# Worked Designs Against a TIGR02293-Family Antitoxin

The target is a toxin-antitoxin system antitoxin component of the TIGR02293 family, from Rhodovibrionaceae; the sequence used may be one domain of it. The binder is a three-helix miniprotein of 74 residues.

Target sequence: MALVLKADEYLAAQKAAEPSEHLPVVDLVRNGLPVSLVEEAAGRLGVSLQDLTSLGILAARTVAHSRKQGRFSPQQSDRVSRFFRVFQHGVDTFGSSDRARRWFERPTRALGGSRPVDLLDTDEGAGLVDDLLTRIDHGLAA

Starting binder: SLGERVVAALRRRLSGLTPRQERIFERKARAIRETHDIVGEIIEQGILTEREYFRLNRNMLARYLERLRALLRA

This is the structural model for those sequences.
Amino acid sequence: MALVLKADEYLAAQKAAEPSEHLPVVDLVRNGLPVSLVEEAAGRLGVSLQDLTSLGILAARTVAHSRKQGRFSPQQSDRVSRFFRVFQHGVDTFGSSDRARRWFERPTRALGGSRPVDLLDTDEGAGLVDDLLTRIDHGLAA
Amino acid sequence: SLGERVVAALRRRLSGLTPRQERIFERKARAIRETHDIVGEIIEQGILTEREYFRLNRNMLARYLERLRALLRA
């Protein structure tokens, strides 16, 4: 059985309420995300591979090497998958990728002056950002 | 602050609270204030406008009051 997801299926699985619906994402990350999938999923979220490098999610040389291999390493795929999950939430919260990026790139008092994007280098940091987006959701849809 | 304005609006609509009800209100109001102060920073940064905030939250006070009144009746 091939580990193939379209970009929309990948992003939808990351948002699924049922934990078992996330398992295809887990399996694909373990095998390394295809570069084409990352490009397409990023595009659906309003960002490019170049944007992922400028945001500090991937190094430019990592992108170059991964294009040659066709896939990111599992470690790089985990970083990208984490970014997609949290950024996708941000796009939903603010209504556009442009607004989400602006929020992710600006220091925020609720995070001790850190930029949300800078906390995505660990699972703990991503969790803090995701929790903050949930609190913002409540303040916008209360 | 934005959170203070939201809490003040709620307090104006919940007069006559007993001391027990006041303690319950204060706990809930603090959480509401903190949430809307976070949104206030987003507005200060120009990511959202006040008009957008109020449009998205046109029923906010009614929803908060409904929940608070139910909690205070218990």

Nothing here is measured: the structures are computed, and the effect of each mutation is inferred from how favorably a structure prediction model judges the interface.

The starting design meets the target through helix 2, helix 3 and the loop between them. At the center, the binder's Ile42 and Ile47 sit against the target's Phe94 and Trp103, with Ile38 beside them on Ala110, Leu132 and Ile136. Around this greasy core lies charge: the binder's Glu34 pairs with the target's Arg135, Glu41 and Glu44 with Arg109, and Glu52 with Arg99. Helix 3 covers the target's tail, where Asn57 and Arg63 hydrogen-bond to the backbone of residues 139 to 142 and Leu56, Met60 and Tyr64 add packing.

Each design below mutates the parent, meaning the best design so far.

## 1. Glu41Asn

Problem. Glu41, on helix 2 of the binder, forms a salt bridge with the target's Arg109, hydrogen-bonds to that residue's backbone, and packs against Thr108 and Arg109. Asparagine is shorter and uncharged. Does the Glu41Asn variant retain less affinity for the target than the parent?

Solution. Yes, it is predicted to retain less. Asn41 keeps no lasting contact with the target. The likely reason is the lost charge: asparagine cannot form a salt bridge with Arg109. The starting design remains the parent.

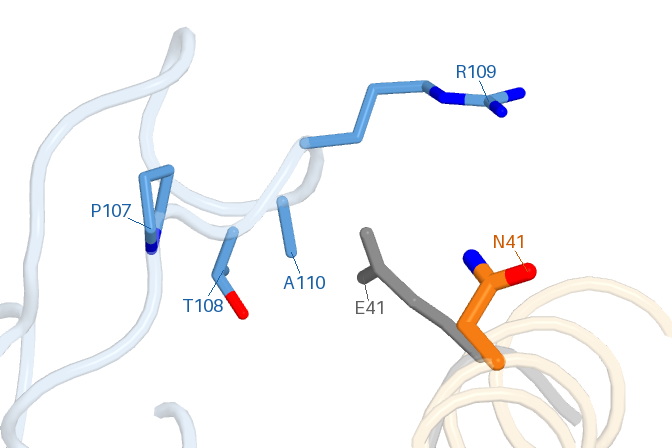
Close-up of Glu41Asn, with the old side chain in gray, the new one in orange, and the target's Pro107, Thr108, Arg109 and Ala110 in blue. In every panel, a dashed line is a polar contact in that particular model; only those that persist from model to model count as bonds in the text.

## 2. Tyr53Gln and Leu56Val

Problem. Both residues are on helix 3. Tyr53 only grazes the target's Gly139 and Leu140, while Leu56 packs firmly on Leu140. One mutation swaps an aromatic ring for a polar amide; the other trims a greasy side chain. After both, does the binder bind the target more or less avidly?

Solution. Far less avidly, by the model's estimate. It finds no placement of this variant that can be trusted, so there are no new contacts to read. Both mutations remove hydrophobic bulk facing Leu140, which may be the cause, but the pair does not show which one matters more. The parent is unchanged.

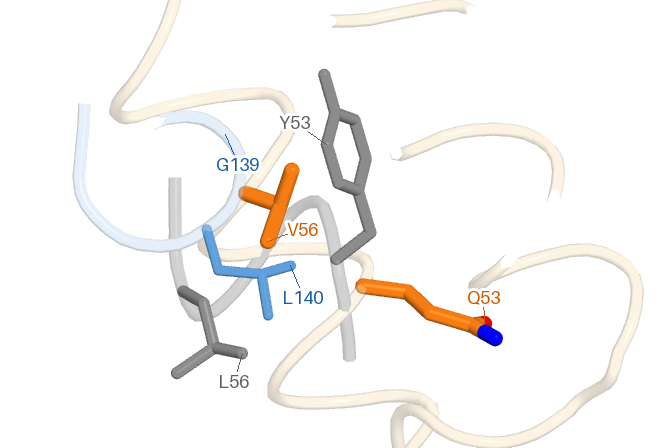
Close-up of Leu56Val and Tyr53Gln, the variant laid onto the earlier design's pose, with the target's Gly139 and Leu140.

## 3. Thr35Ala and Arg63Lys

Problem. Thr35, on helix 2, lies lightly against the target's Arg135, His138 and Gly139. Arg63, on helix 3, hydrogen-bonds to the backbone of Ala141 and Ala142 and packs on Ala142. Lysine keeps arginine's positive charge but has a smaller polar head. What is the expected affinity change for the double variant?

Solution. A large decrease. Once again the predicted complex is too uncertain for its contacts to be described. Lysine has fewer hydrogen-bonding groups than arginine, so a weaker hold on the target's tail is a plausible reason, though the loss of threonine's hydroxyl could also contribute. The starting design is kept.

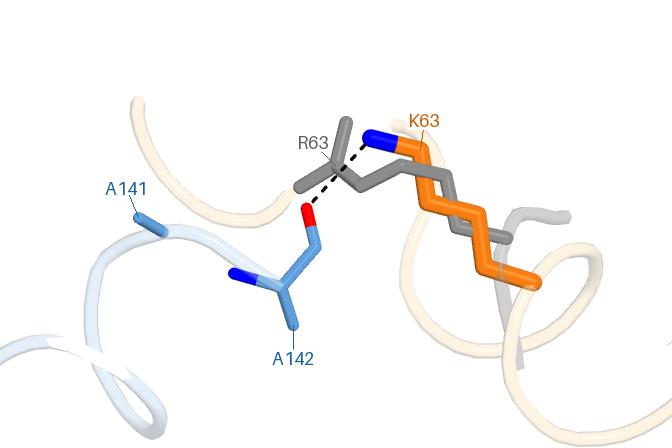
Close-up of Arg63Lys, with the target's Ala141 and Ala142.

## 4. Asn57Asp

Problem. Asn57, near the middle of helix 3, hydrogen-bonds to the backbone of the target's Gly139 and Leu140 and packs on Leu140. Aspartate has nearly the same shape but carries a negative charge. Does the Asn57Asp variant retain less affinity for the target than the parent?

Solution. Yes, much less, according to the prediction. The model no longer places the binder with any assurance, so the fate of the old contacts is unknown. Since size hardly changes, the added negative charge is the natural suspect. The mutation is not carried forward.

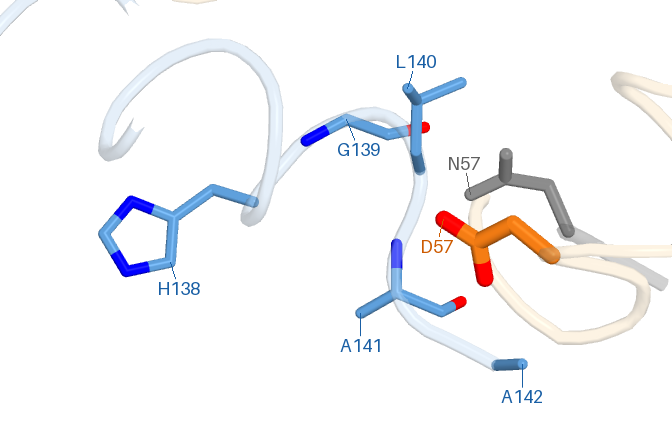
Close-up of Asn57Asp, with the target's His138, Gly139, Leu140, Ala141 and Ala142.

## 5. Lys28Asn and Asn57His

Problem. Lys28, on helix 2, has no lasting contact with the target. Asn57 has the contacts just described, with the backbone of Gly139 and Leu140. Histidine is larger than asparagine and aromatic, yet still polar. After both mutations, does the binder bind the target more or less avidly?

Solution. More avidly, it is predicted. The binder shifts on the target, and His57 now hydrogen-bonds to the backbone of Thr93 and Asp137 and packs on both. Tyr53 gains a hydrogen bond to the backbone of Ile136, and Leu56 moves onto Phe94. In exchange, His36 and Val39 leave Gly139, and Ile38 leaves Ile136. Asn28 touches nothing, so His57, with its polar ring, looks the likelier source of the gain, but the two were not separated. This variant becomes the parent.

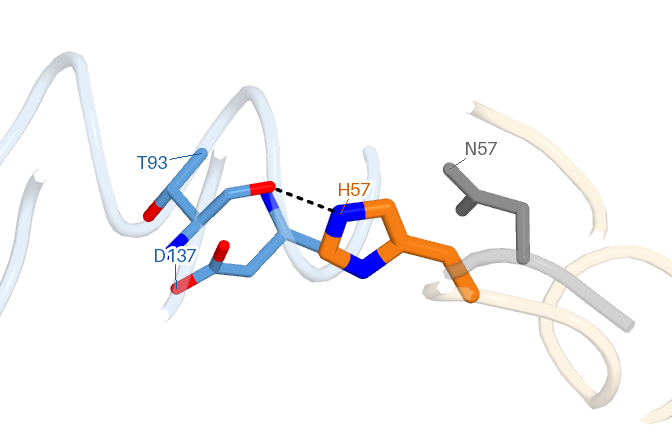
Close-up of Asn57His, the old binder laid onto the new pose, with the target's Thr93 and Asp137.

## 6. His36Phe and Tyr64His

Problem. In the new parent, His36 on helix 2 has no lasting contact, while Tyr64 on helix 3 packs on the target's Gly139 and Leu140. One mutation adds a greasy ring, and the other replaces a large ring with a smaller, more polar one. What is the expected affinity change for the double variant?

Solution. An increase. Phe36 now packs on Gly139. His64 keeps its packing on Leu140 and hydrogen-bonds to the backbone of Gly139, and Met60 also reaches Gly139. A plausible reading is that phenylalanine adds hydrophobic contact while histidine adds a polar one, with the credit shared between them. Both mutations enter the parent.

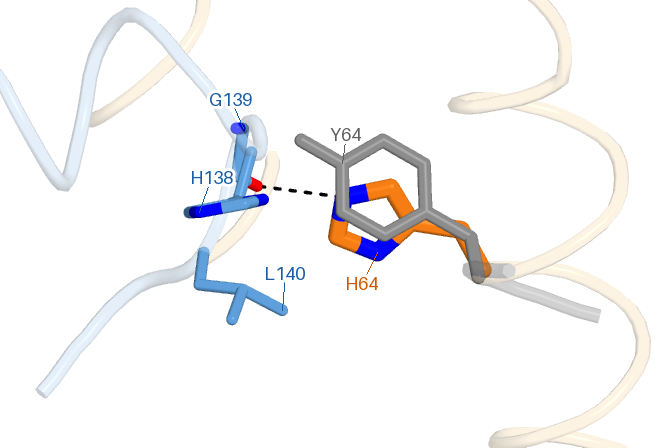
Close-up of Tyr64His, with the target's His138, Gly139 and Leu140.

## 7. Tyr53Val and Met60Leu

Problem. Both positions are on helix 3. Tyr53 hydrogen-bonds to the backbone of the target's Ile136 and packs on it; Met60 packs on His138 and Gly139. Both replacements are purely hydrophobic. Does this variant retain less affinity for the target than the parent?

Solution. Yes, far less, in the model's view. The binder shifts: Val53 now packs on Leu140 and Leu60 on Ala142. Glu34 gains a salt bridge with Arg135, but Thr35 and Phe36 come away from Gly139, and Ile42 from Trp103. Valine cannot make tyrosine's hydrogen bond, which may be part of the reason; the share due to Leu60 is unknown. The parent stays.

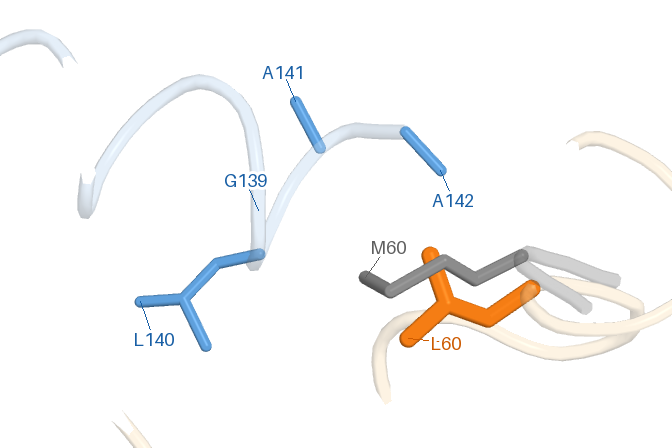
Close-up of Met60Leu, the old binder laid onto the new pose, with the target's Gly139, Leu140, Ala141 and Ala142.

## 8. Met60Lys

Problem. Met60 packs on the target's His138 and Gly139 from helix 3. Lysine is similarly long but ends in a positive charge. After Met60Lys, does the binder bind the target more or less avidly?

Solution. More avidly, the prediction suggests. Lys60 packs on Asp137 and His138. Elsewhere, Asn28 now meets Ala142, while Ile32 and Phe36 pack on Leu140; Ile47 loses a backbone hydrogen bond to Arg102. A long polar side chain probably suits these polar neighbors better than methionine does. With a single mutation, the gain belongs to this position, and Lys60 joins the parent.

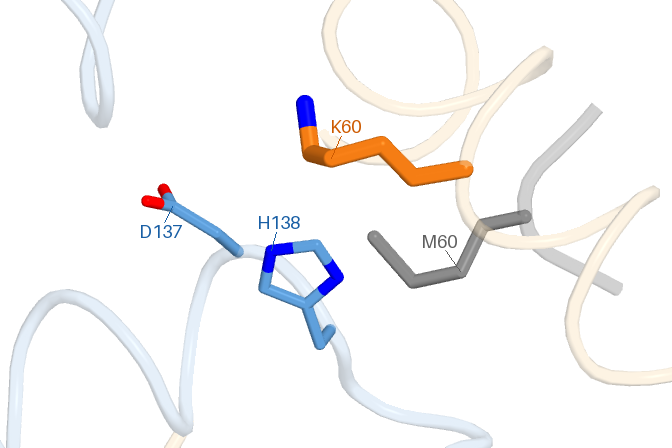
Close-up of Met60Lys, the old binder laid onto the new pose, with the target's Asp137 and His138.

## 9. Gln45Arg and Lys60Arg

Problem. Gln45, at the end of helix 2, packs on the target's Arg106 and hydrogen-bonds to Arg102 through its own backbone. Lys60 packs on Asp137 and His138. Both become arginine. What is the expected affinity change?

Solution. A decrease. This happens even though Arg45 hydrogen-bonds to the backbone of Pro107, its own backbone bonds to Arg106, and Arg60 adds a hydrogen bond to the backbone of Asp137. One possible cause is repulsion, since Arg45 brings positive charge close to the target's arginines. The parent keeps Gln45 and Lys60.

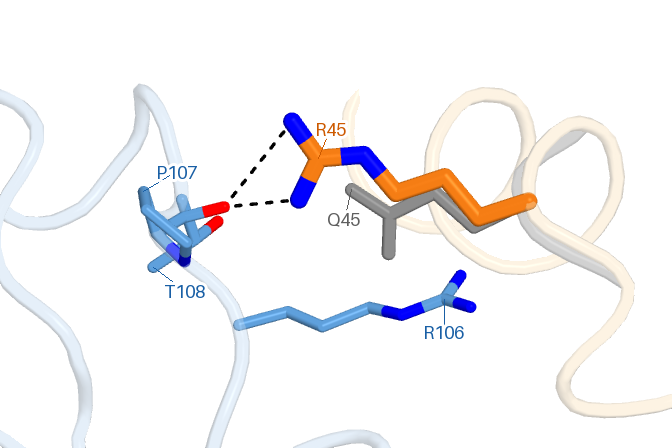
Close-up of Gln45Arg, with the target's Arg106, Pro107 and Thr108.

## 10. Leu65Val

Problem. Leu65, toward the end of helix 3, makes only slight contact with the target's Leu140. Valine is also hydrophobic but shorter. Does the Leu65Val variant retain less affinity for the target than the parent?

Solution. Yes, it is expected to retain less. Val65 has no lasting contact, and neighboring Leu61 no longer packs on Gly139. Valine's shorter reach probably explains the first loss and may contribute to the second. Leu65 stays.

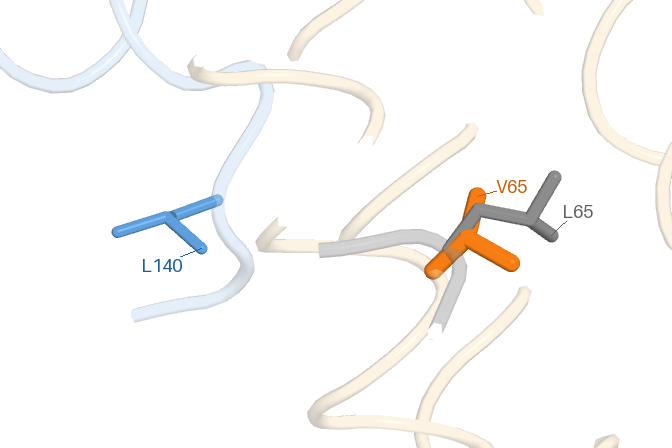
Close-up of Leu65Val, with the target's Leu140.

## 11. Lys60Glu

Problem. Lys60 lies against the target's Asp137 and His138. Glutamate reverses its charge. After Lys60Glu, does the binder bind the target more or less avidly?

Solution. Apparently neither; predicted binding is about the same. Glu60 still packs on His138 but leaves Asp137, as might be expected of two negative charges. Ile47 regains its backbone hydrogen bond to Arg102, which may compensate. With no clear gain, the parent keeps lysine.

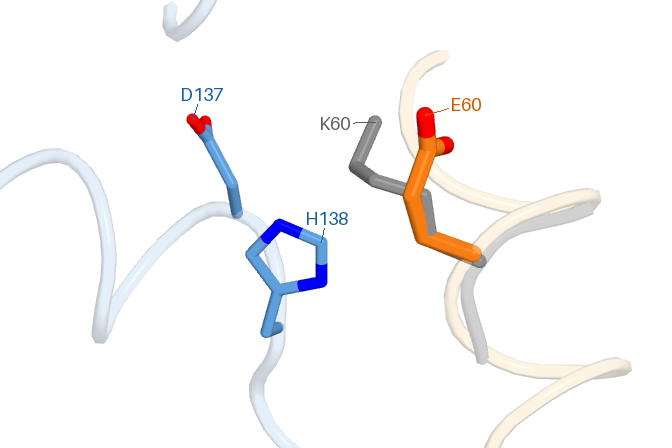
Close-up of Lys60Glu, with the target's Asp137 and His138.

## 12. Gly46Ala and Leu65Phe

Problem. Gly46, in the loop between helices 2 and 3, makes a backbone hydrogen bond to the target's Arg102. Leu65 lies lightly near Leu140. Alanine adds a methyl group, and phenylalanine a bulky ring. What is the expected affinity change for the double variant?

Solution. A large decrease. The model gives no dependable arrangement of the complex, so the contacts cannot explain the result. Both mutations add bulk, and either position may lack room for it. The parent is retained.

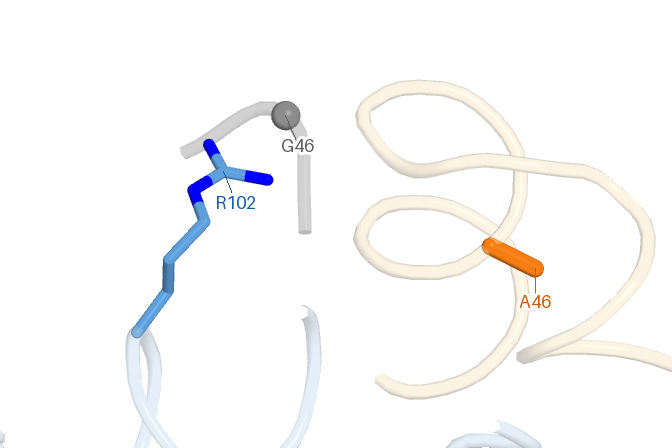
Close-up of Gly46Ala, the variant laid onto the earlier design's pose, with the target's Arg102.

## 13. Glu41Asp and His64Phe

Problem. Glu41 now packs on the target's Arg109. His64 hydrogen-bonds to His138 and packs on His138, Leu140 and Ala141. Aspartate keeps the charge on a shorter side chain; phenylalanine keeps a ring but loses its polarity. Does this variant retain less affinity for the target than the parent?

Solution. Yes, the model predicts a large loss. Asp41 reaches nothing, and Phe64 keeps only Leu140. Contacts also vanish between Asn28 and Ala142, Phe36 and Leu140, and Leu48 and Phe94. Phenylalanine cannot replace histidine's hydrogen bond, a likely contributor, but the two mutations are not separated. Neither is kept.

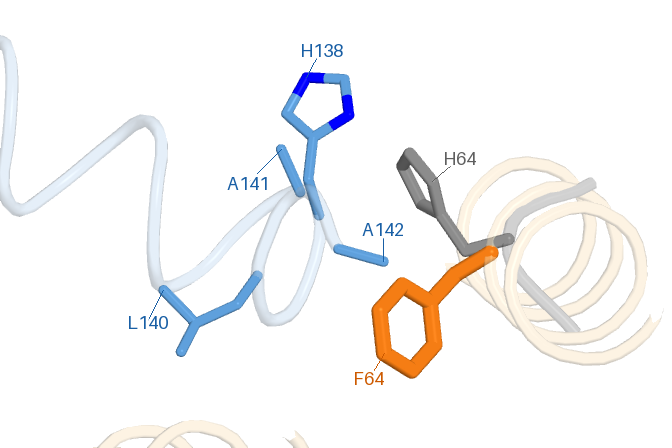
Close-up of His64Phe, with the target's His138, Leu140, Ala141 and Ala142.

## 14. Glu34Ile and Glu41Lys

Problem. Both glutamates are on helix 2. Glu34 forms a salt bridge with the target's Arg135, and Glu41 packs on Arg109. The mutations remove one negative charge and reverse the other. After both, does the binder bind the target more or less avidly?

Solution. Neither, as far as the model can tell. Ile34 just brushes Arg135, and Lys41 has no lasting contact. Losing these interactions without a predicted penalty is surprising, and the contacts do not explain it. The parent is unchanged.

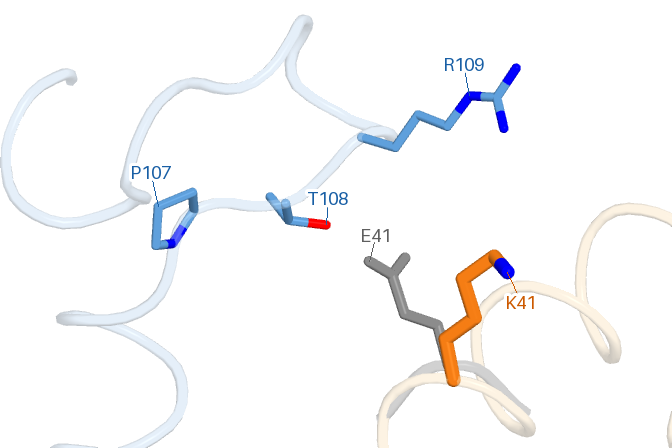
Close-up of Glu41Lys, with the target's Pro107, Thr108 and Arg109.

## 15. Glu34Phe and Lys60Arg

Problem. Glu34 holds its salt bridge with the target's Arg135, and Lys60 packs on Asp137 and His138. Phenylalanine swaps charge for a large ring, while arginine keeps the positive charge. What is the expected affinity change?

Solution. A decrease. Phe34 packs on Arg135, and Arg60 keeps both of lysine's neighbors. Glu41 gains a hydrogen bond to Thr108, and Gln45 one to the backbone of Pro107, while Leu48 leaves Phe94. The lost salt bridge is not a sufficient explanation, because Ile34 also lacked it in the previous design without a predicted loss. The cause stays open, and so the parent stands.

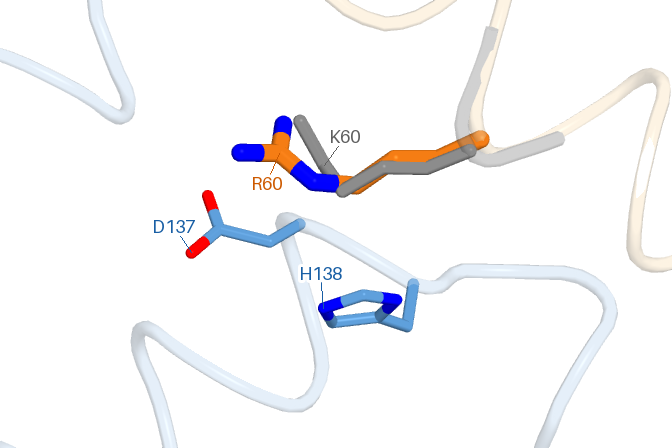
Close-up of Lys60Arg, with the target's Asp137 and His138.

## 16. Leu48Tyr and Glu52Tyr

Problem. Leu48, in the loop, packs on the target's Phe94 and Arg99. Glu52, at the start of helix 3, forms a salt bridge with Arg99. Both become tyrosine. Does this variant retain less affinity for the target than the parent?

Solution. Yes, far less, by prediction. The model cannot position the variant reliably. Tyrosine is normally uncharged, so it cannot replace the salt bridge with Arg99, a probable part of the loss; the effect of Tyr48 cannot be told apart. The parent is kept.

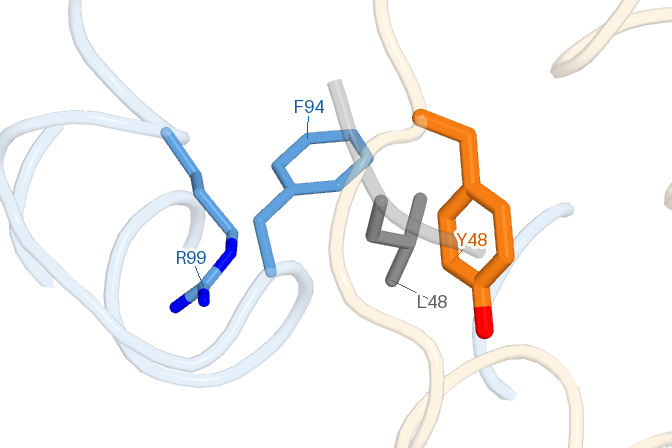
Close-up of Leu48Tyr, with the target's Phe94 and Arg99.

## The best design and what the target wants

The best design is the parent from design 8, which carries Lys28Asn, His36Phe, Asn57His, Met60Lys and Tyr64His. It is predicted to bind far better than the starting design.

Final binder: SLGERVVAALRRRLSGLTPRQERIFERNARAIRETFDIVGEIIEQGILTEREYFRLHRNKLARHLERLRALLRA

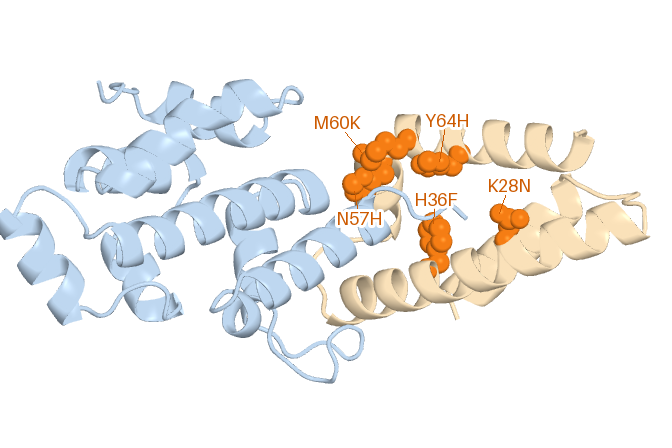
The whole final complex, with the target in pale blue, the binder in pale orange, and the side chains that differ from the start as orange spheres.

The predictions favor a hydrophobic center, with Ile38, Ile42, Ile47 and Leu48 of the binder set against the target's Phe94, Trp103, Leu132 and Ile136. The three isoleucines were never mutated, so their importance is read from contacts alone. Leucine looks preferable at 65, where valine alone is predicted to cost affinity, and probably at 56.

Helix 3 wants side chains that combine reach with polarity. Position 57 favors histidine, or failing that asparagine, and aspartate is best avoided. Position 64 seems to favor histidine over phenylalanine, and position 53 tyrosine over glutamine or valine, though all of these were tested in pairs. At 60, lysine is predicted to beat methionine and glutamate to match lysine; arginine appeared only in weaker pairs. Phenylalanine at 36 arrived with a gain it shares with His64.

Charge needs more caution. Glu52 facing Arg99 looks worth keeping. Glu41 mattered in the starting pose, yet Lys41 with Ile34 costs nothing in the later one, so neither Glu41 nor Glu34 is clearly essential. Extra positive charge near Arg102 and Arg106, and added bulk at Gly46, are risks to avoid, with the reservation that each was tested only alongside another mutation.